# Nanobody substitutions at a surface of RimM

The nanobody covers a patch of loop, strand and helix on ribosome maturation factor RimM from Erysipelotrichia, where aromatic and aliphatic side chains lie among polar groups and exposed backbone. All structures and outcomes here come from a prediction model's assessment of the interface, not from measurement.

Target sequence: MTHQYLLIGYVVGPFSLDGTLKILSKTDFAEQRYHPGNSLILFDPKKERSTTVHVVNFRASGSFDFVKFAEINSPEDAIKFKRFEVRAKKDYSLLSDDSYFFDDLIGCEVINEAGEALGIVGVVEQFPAHITLRIKREKQKDFFVPFIQVFIRNVDIKQKIIEINVIEGML

Starting nanobody: QVQLQESGGGLVQAGGSLRLSCAASGSTISKLDVGWYRQAPGKQREFVAISIIRTKLYAGSVKGRFTISRDNAKNTVYLQMNSLEPEDTAVYYCNVAKGLSEYWGQGTQVTVSA

Modelled complex:
Amino acid sequence: MTHQYLLIGYVVGPFSLDGTLKILSKTDFAEQRYHPGNSLILFDPKKERSTTVHVVNFRASGSFDFVKFAEINSPEDAIKFKRFEVRAKKDYSLLSDDSYFFDDLIGCEVINEAGEALGIVGVVEQFPAHITLRIKREKQKDFFVPFIQVFIRNVDIKQKIIEINVIEGML
Amino acid sequence: QVQLQESGGGLVQAGGSLRLSCAASGSTISKLDVGWYRQAPGKQREFVAISIIRTKLYAGSVKGRFTISRDNAKNTVYLQMNSLEPEDTAVYYCNVAKGLSEYWGQGTQVTVSA
């Protein structure tokens, strides 16, 4: 089978008597991935077997996603999936778009690929003809990041975080 | 190289709606950054809407009235403009960023009469 799936978590084990799974999160989009009614795959990497499940409800806490699936209704059912991968189909039509104002970028913390803080978005500029973020740093000169996916790895307005790809000469 | 052709502009009364289209050729744009900009006479070009990595950003003056969207099967970007105001009068440009290169259409005129 052509691999058209995303890894979004690892099943840690049962969480509650109703069969809710505790899942170590591997996605920045858990709310969209675990939207009620969504179809996901629990994949056993050792036996290379899949089980289709459907989300009933979802709650995030820390690094974990707690998900009730319609097919898993007891801790005994849930334990069978320990260490399985949680996979989502690569179908962007299932993702809801987040819409924000341009100014909502101001005040976001900018981090590198390792999660290290680099500065804060202070100004969002339209010169030259594309959007450019001006990143303010304590006791260092501002630097600039063009707002295009070559440099922008992730945007999370709700958490006030922007992850960038740092290149030589940028900082 | 990416070629972009905007269409759907025209004259409309205040309160009306228009849908702008931006057909792309030369490259698939479904996973690229896309956006709409506008330029009124005597003013600098300003952004209107941009779609990057599942996030849509809007200028404050158009949020709630304008919506950017894509049709991947047609390799086309849209701007739905509702509740148009005379201040929305401008040439509207489609923009695509591919790698470090950016591509622009030639623009389509939108004129909103009082």

Numbering runs sequentially along each chain and follows no antibody scheme. Substitutions are always in the binder, and each variant is compared with the parent sequence, the best design so far.

At the start, binder Lys56 and Tyr58 in CDR2 form backbone hydrogen bonds with target Asp98, Tyr100 and Phe102. In CDR1, binder Lys31 and Asp33 hydrogen-bond to target Gln149, while binder Leu100 in CDR3 rests on target Val150 and Phe151.

## Variant 1: p.Ile53Leu, p.Arg54Tyr, p.Thr55Val

The modelled interface improves with these CDR2 substitutions. Binder Leu53 keeps the isoleucine's contacts with target Gln149, Ile152 and Arg153 and adds Asn154. Binder Tyr54 stays against target Leu95 but loses Tyr92. Binder Val55 settles against target Val155, which threonine only grazed, plausibly because a methyl suits that nonpolar neighbour better than a hydroxyl. Their effects cannot be separated, and all three enter the parent sequence.

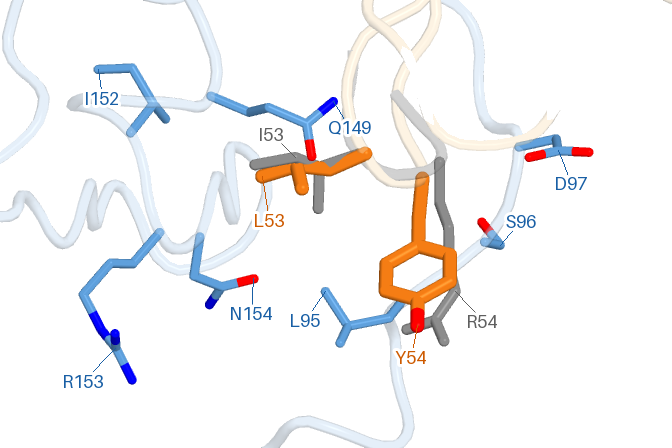
Substitutions p.Arg54Tyr and p.Ile53Leu near target Leu95, Gln149 and Asn154, with old side chains gray, new ones orange and target residues blue. The close-ups each come from a single predicted structure, whose polar contacts are dashed; some don't hold up in repeat predictions, and the text doesn't count them.

## Variant 2: p.Leu53Glu, p.Leu57Met, p.Tyr58His

This variant ranks far worse and cannot be placed reliably on the target. In the parent, binder Leu57 sits among target Tyr100, Phe102, Leu105 and Phe147, with binder Tyr58 pairing backbones beside it. A more flexible methionine, a smaller ring at 58 or a new charge at 53 could each unsettle CDR2.

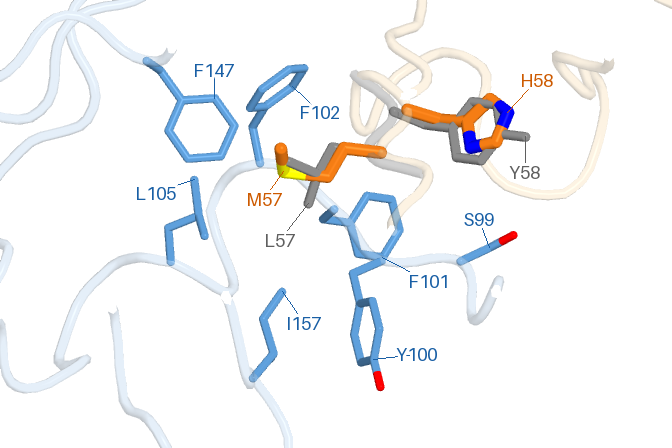
Substitutions p.Leu57Met and p.Tyr58His, overlaid on the parent pose near target Tyr100, Phe102 and Leu105.

## Variant 3: p.Leu32Ser, p.Asp33Phe, p.Tyr58Phe

Computed binding goes down sharply, leaving no trustworthy pose. Binder Leu32 only brushes target Gln149 in the parent, whereas binder Asp33 hydrogen-bonds to both its backbone and side chain. Phenylalanine cannot make those bonds, a likely cost, although the other substitutions may contribute.

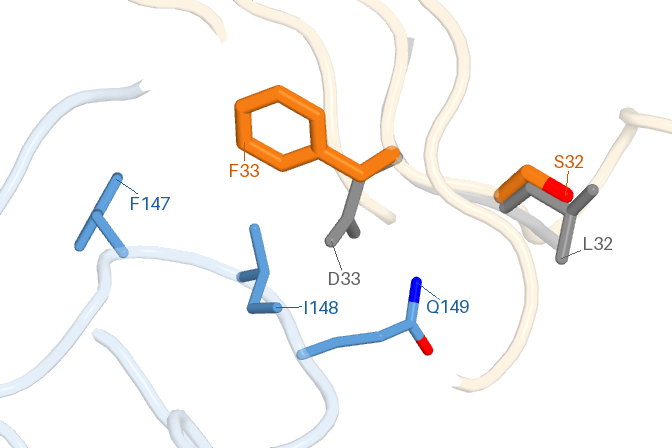
Substitutions p.Asp33Phe and p.Leu32Ser, overlaid near target Ile148 and Gln149.

## Variant 4: p.Asp33Glu, p.Ile50Pro, p.Leu53Ile

The modelled interface deteriorates severely, and its geometry becomes uncertain. Binder Ile53 was accommodated in the starting design, so suspicion falls on the other two. Glutamate may overshoot target Gln149, while proline may distort the start of CDR2, where binder Ile50 meets target Phe102.

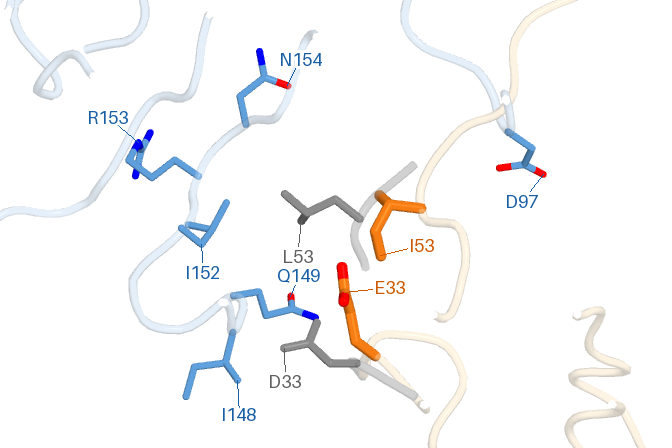
Substitutions p.Leu53Ile and p.Asp33Glu, overlaid near target Gln149, Ile152 and Arg153.

## Variant 5: p.Ile52His, p.Tyr54Asp, p.Gly99Tyr

Together these rank much worse, with no dependable complex. In the parent, binder Ile52 lies against target Phe147, Ile148 and Gln149, and binder Tyr54 against target Leu95. Polar replacements may suit these mostly greasy partners poorly. In CDR3, tyrosine also adds bulk where glycine skims target Ile148 and Val150.

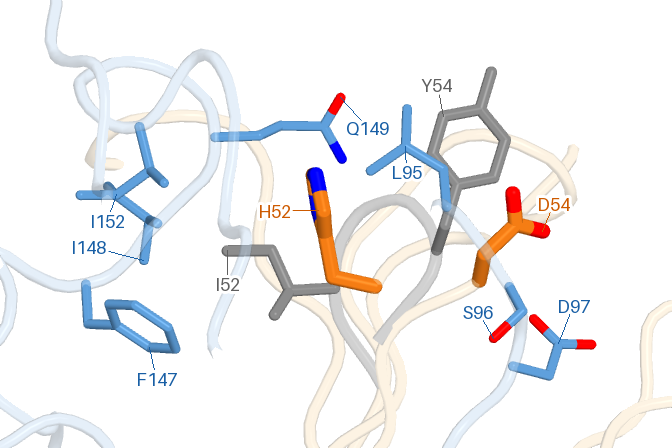
Substitutions p.Ile52His and p.Tyr54Asp, overlaid near target Leu95, Phe147 and Ile148.

## Variant 6: p.Leu57Phe, p.Glu102Asp

This pair sends computed binding steeply down, and no clear pose emerges. Binder position 57 stays hydrophobic but grows, while the CDR3 acid that touches target Ala129 shortens. The parent's contacts do not explain so large a loss or show which substitution is responsible.

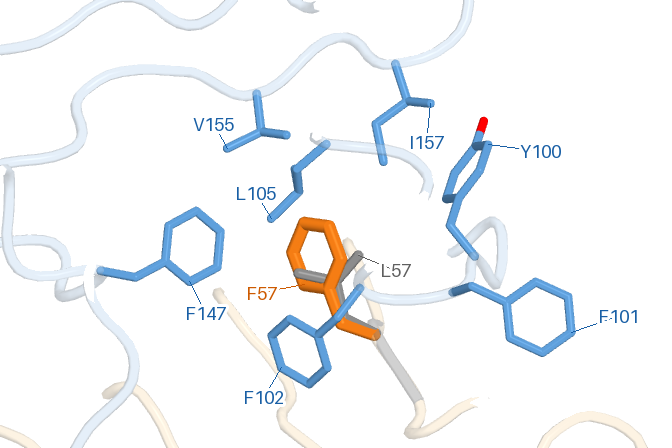
Substitution p.Leu57Phe, overlaid among target Tyr100, Phe102, Leu105 and Phe147.

## Variant 7: p.Asp33Ser, p.Tyr54Arg, p.Tyr58Trp

The variant ranks far worse, and the binder shifts. Its Ser33 lacks the aspartate's hydrogen bonds to target Gln149, and its Arg54 finds no stable partner. Binder Trp58 keeps the backbone bond to target Phe102 but loses the one to Tyr100, along with the Ser99 contact. Binder Leu53 and Lys63 also slip off target Gln149 and Tyr100, respectively. Weakening both polar anchors together probably accounts for much of the loss.

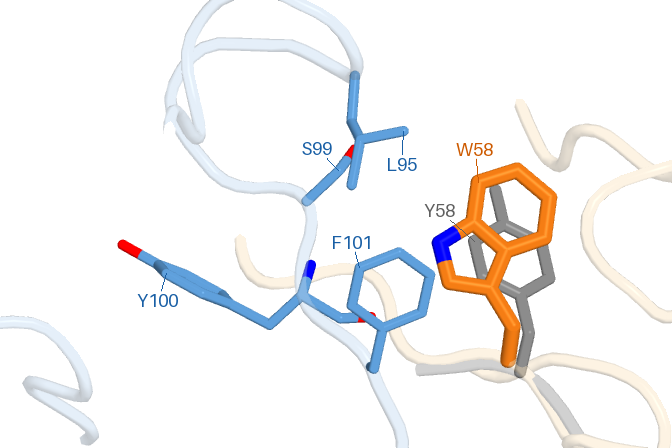
Substitution p.Tyr58Trp near target Ser99 and Tyr100, with the parent overlaid on the variant's pose.

## Variant 8: p.Asp33Glu, p.Leu53Trp, p.Leu57Ile

Here the modelled interface deteriorates greatly, and the binder's placement is unresolved. The longer acid may again fit target Gln149 poorly. Tryptophan could also crowd target Ile152 and Arg153, and isoleucine moves the branch point of the side chain facing target Leu105 and Phe147.

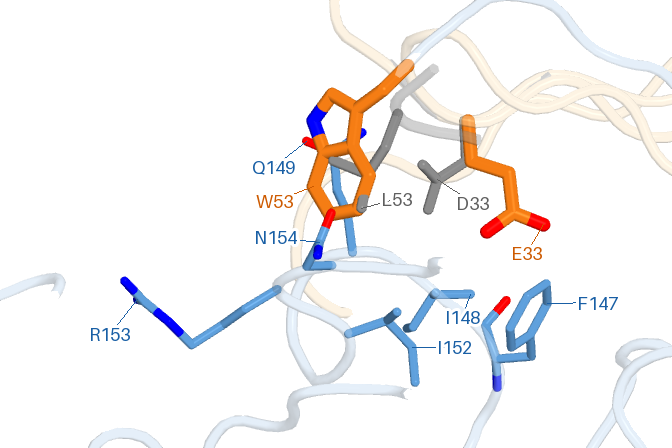
Substitutions p.Leu53Trp and p.Asp33Glu, overlaid near target Gln149, Ile152 and Arg153.

## Variant 9: p.Ile50Phe, p.Glu102Tyr

Computed binding goes up with this pair. Where binder Ile50 reached only target Phe102, the new ring also meets target Ile131 and Phe147. In CDR3, binder Tyr102 trades the glutamate's contact with target Ala129 for His130 and Ile148. Both rings appear to cover more nonpolar surface, though neither is tested alone. Both join the parent sequence.

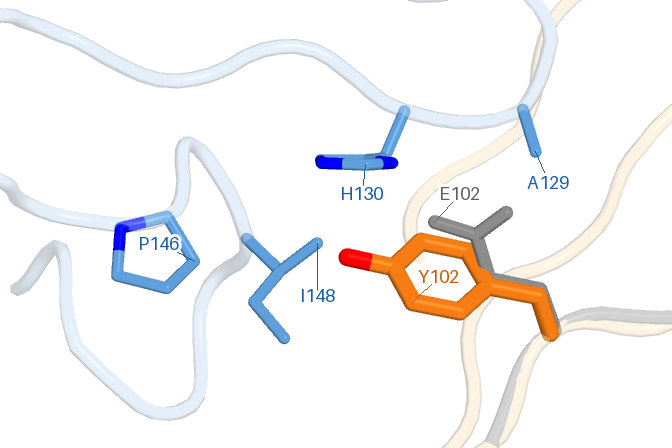
Substitution p.Glu102Tyr near target Ala129, His130 and Ile148, with the parent overlaid on the variant's pose.

## Variant 10: p.Leu53Val, p.Tyr54Phe, p.Leu100Phe

These substitutions rank much worse. Binder Val53 scarcely reaches target Gln149 and gives up Ile152, Arg153 and Asn154. Binder Phe54 makes only glancing contacts, replacing a tyrosine with no stable partner in this parent, and binder Phe100 retains target Val150 and Phe151. Elsewhere, binder Phe47 loses target His130 and binder Leu57 loses target Leu105. The shorter side chain at 53 is the most visible suspect.

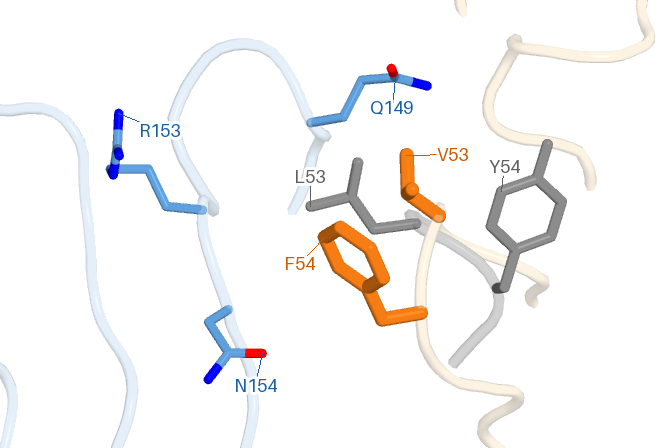
Substitutions p.Leu53Val and p.Tyr54Phe near target Gln149, Arg153 and Asn154, with the parent overlaid.

## Variant 11: p.Phe50Leu, p.Leu57Ala, p.Tyr102Met

Computed binding falls a long way, without a credible pose. Binder Phe50 and Leu57 share target Phe102 and Phe147 in the parent, so shrinking both probably hollows out the hydrophobic centre. Methionine also removes the ring beside target His130 and Ile148.

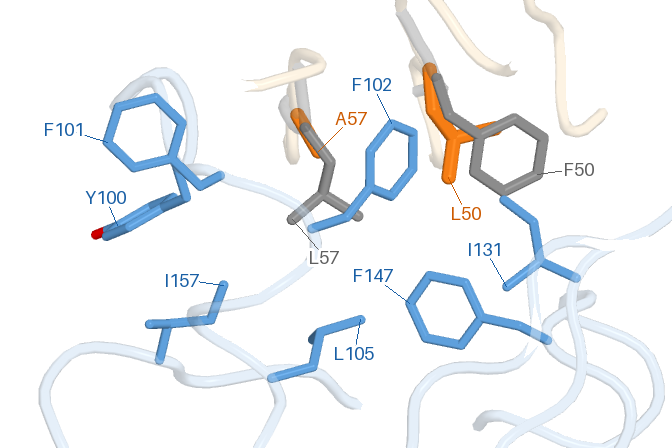
Substitutions p.Leu57Ala and p.Phe50Leu, overlaid near target Phe102, Ile131 and Phe147.

## Variant 12: p.Leu57Tyr, p.Ala59Leu, p.Tyr102Arg

A large deterioration of the modelled interface follows, and the new contacts cannot be read reliably. Binder Tyr57 may bury a hydroxyl among nonpolar groups. Leucine adds CDR2 bulk where alanine just reaches target Phe101 and Phe102, and arginine brings charge toward target Ile148.

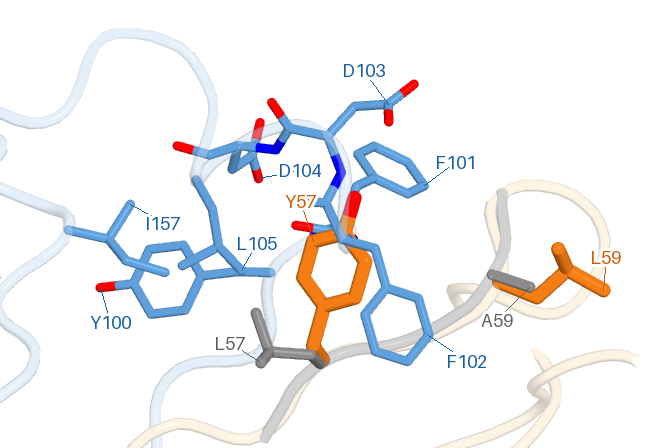
Substitutions p.Leu57Tyr and p.Ala59Leu, overlaid near target Phe101, Phe102 and Leu105.

## Variant 13: p.Leu57Arg, p.Tyr102Val

The pair ranks far below the parent and yields no settled complex. Burying arginine against target Phe102 and Leu105 would probably be costly, and valine may be too short to span target His130 and Ile148 as tyrosine does.

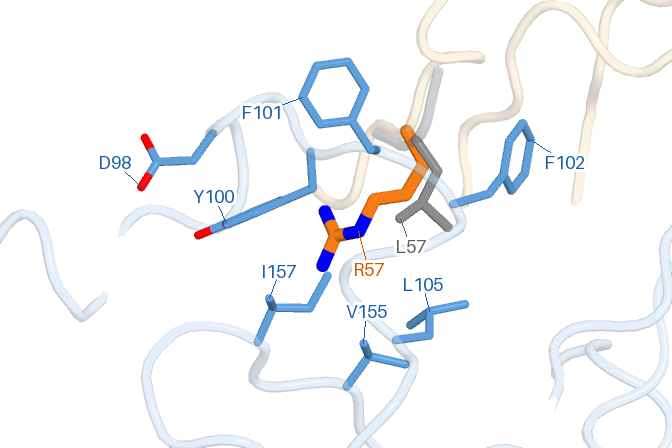
Substitution p.Leu57Arg, overlaid near target Tyr100, Phe102 and Leu105.

## Variant 14: p.Leu53Gly, p.Tyr54Gly, p.Leu57Phe

Computed binding drops heavily, and the pose is indeterminate. Glycine at binder position 53 removes the side chain lying along target Gln149 and Ile152, and consecutive glycines may loosen CDR2. The effect of the larger ring at 57 cannot be separated from theirs.

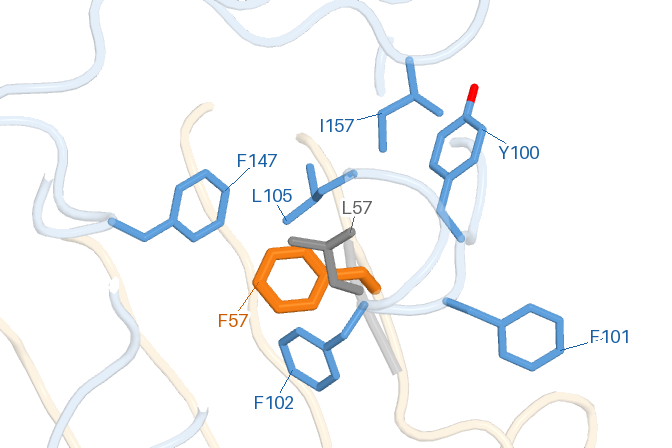
Substitution p.Leu57Phe, overlaid near target Tyr100, Phe147 and Ile157.

## Variant 15: p.Thr28Ser, p.Leu57Phe, p.Ala97Val

This variant ranks better. Binder Phe57 keeps the leucine's partners and adds target Phe101 and Ile157. In CDR3, binder Val97 presses against target Ile148, which alanine hardly reached, while position 28 in CDR1 has no lasting contact either way. Binder Tyr37 in the framework gains target Pro128, although binder Phe47 loses target His130 and Ile131, and binder Tyr58 loses its backbone bond to target Phe102.

Fuller hydrophobic packing plausibly outweighs those losses. Since binder Phe57 also appears in variants 6 and 14, its value seems to depend on the surrounding sequence. All three substitutions are kept.

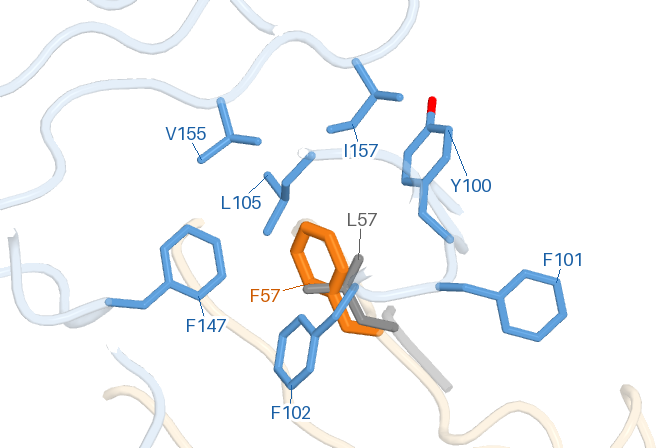
Substitution p.Leu57Phe among target Tyr100, Phe101, Phe102, Leu105, Phe147 and Ile157.

## The resulting design

Variant 15 is the best overall, ranking far better than the start, with a confidently predicted interface. It carries p.Thr28Ser, p.Ile50Phe, p.Ile53Leu, p.Arg54Tyr, p.Thr55Val, p.Leu57Phe, p.Ala97Val and p.Glu102Tyr.

Final nanobody: QVQLQESGGGLVQAGGSLRLSCAASGSSISKLDVGWYRQAPGKQREFVAFSILYVKFYAGSVKGRFTISRDNAKNTVYLQMNSLEPEDTAVYYCNVVKGLSYYWGQGTQVTVSA

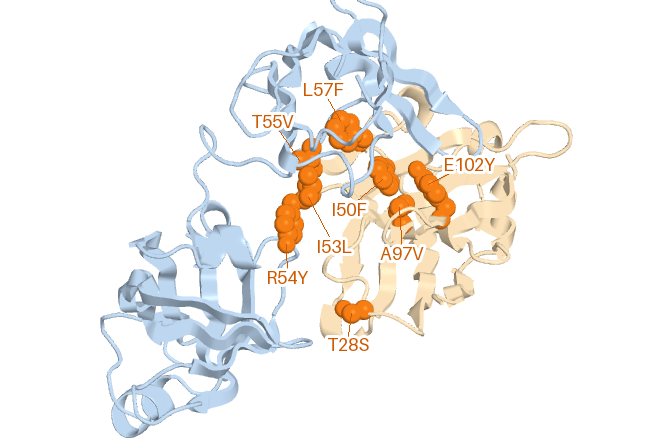
The final complex, with the target pale blue, the binder pale orange and side chains that differ from the start as orange spheres.

## What this target wants from a binder

The predictions favor a hydrophobic CDR2. Binder Phe50 and Phe57 cover the cluster around target Phe102 and Phe147, while aliphatic binder Ile52, Leu53 and Val55 follow the target from Phe147 to Val155. In CDR3, they favor binder Val97 and Tyr102 against target Ile148, and binder Leu100 against target Val150 and Phe151.

Two polar anchors persist in the best model: binder Asp33 bonded to target Gln149, and the backbone of binder Lys56 and Tyr58 paired with target Asp98 and Tyr100. Every variant that replaces binder Asp33 or Tyr58 ranks far worse.

The predictions also disfavor combinations that put charged or polar side chains into the hydrophobic contacts, shorten binder positions 53 or 57, or add proline or glycines to CDR2. Because every variant changes several residues, these preferences are firmer for the combinations than for any single substitution.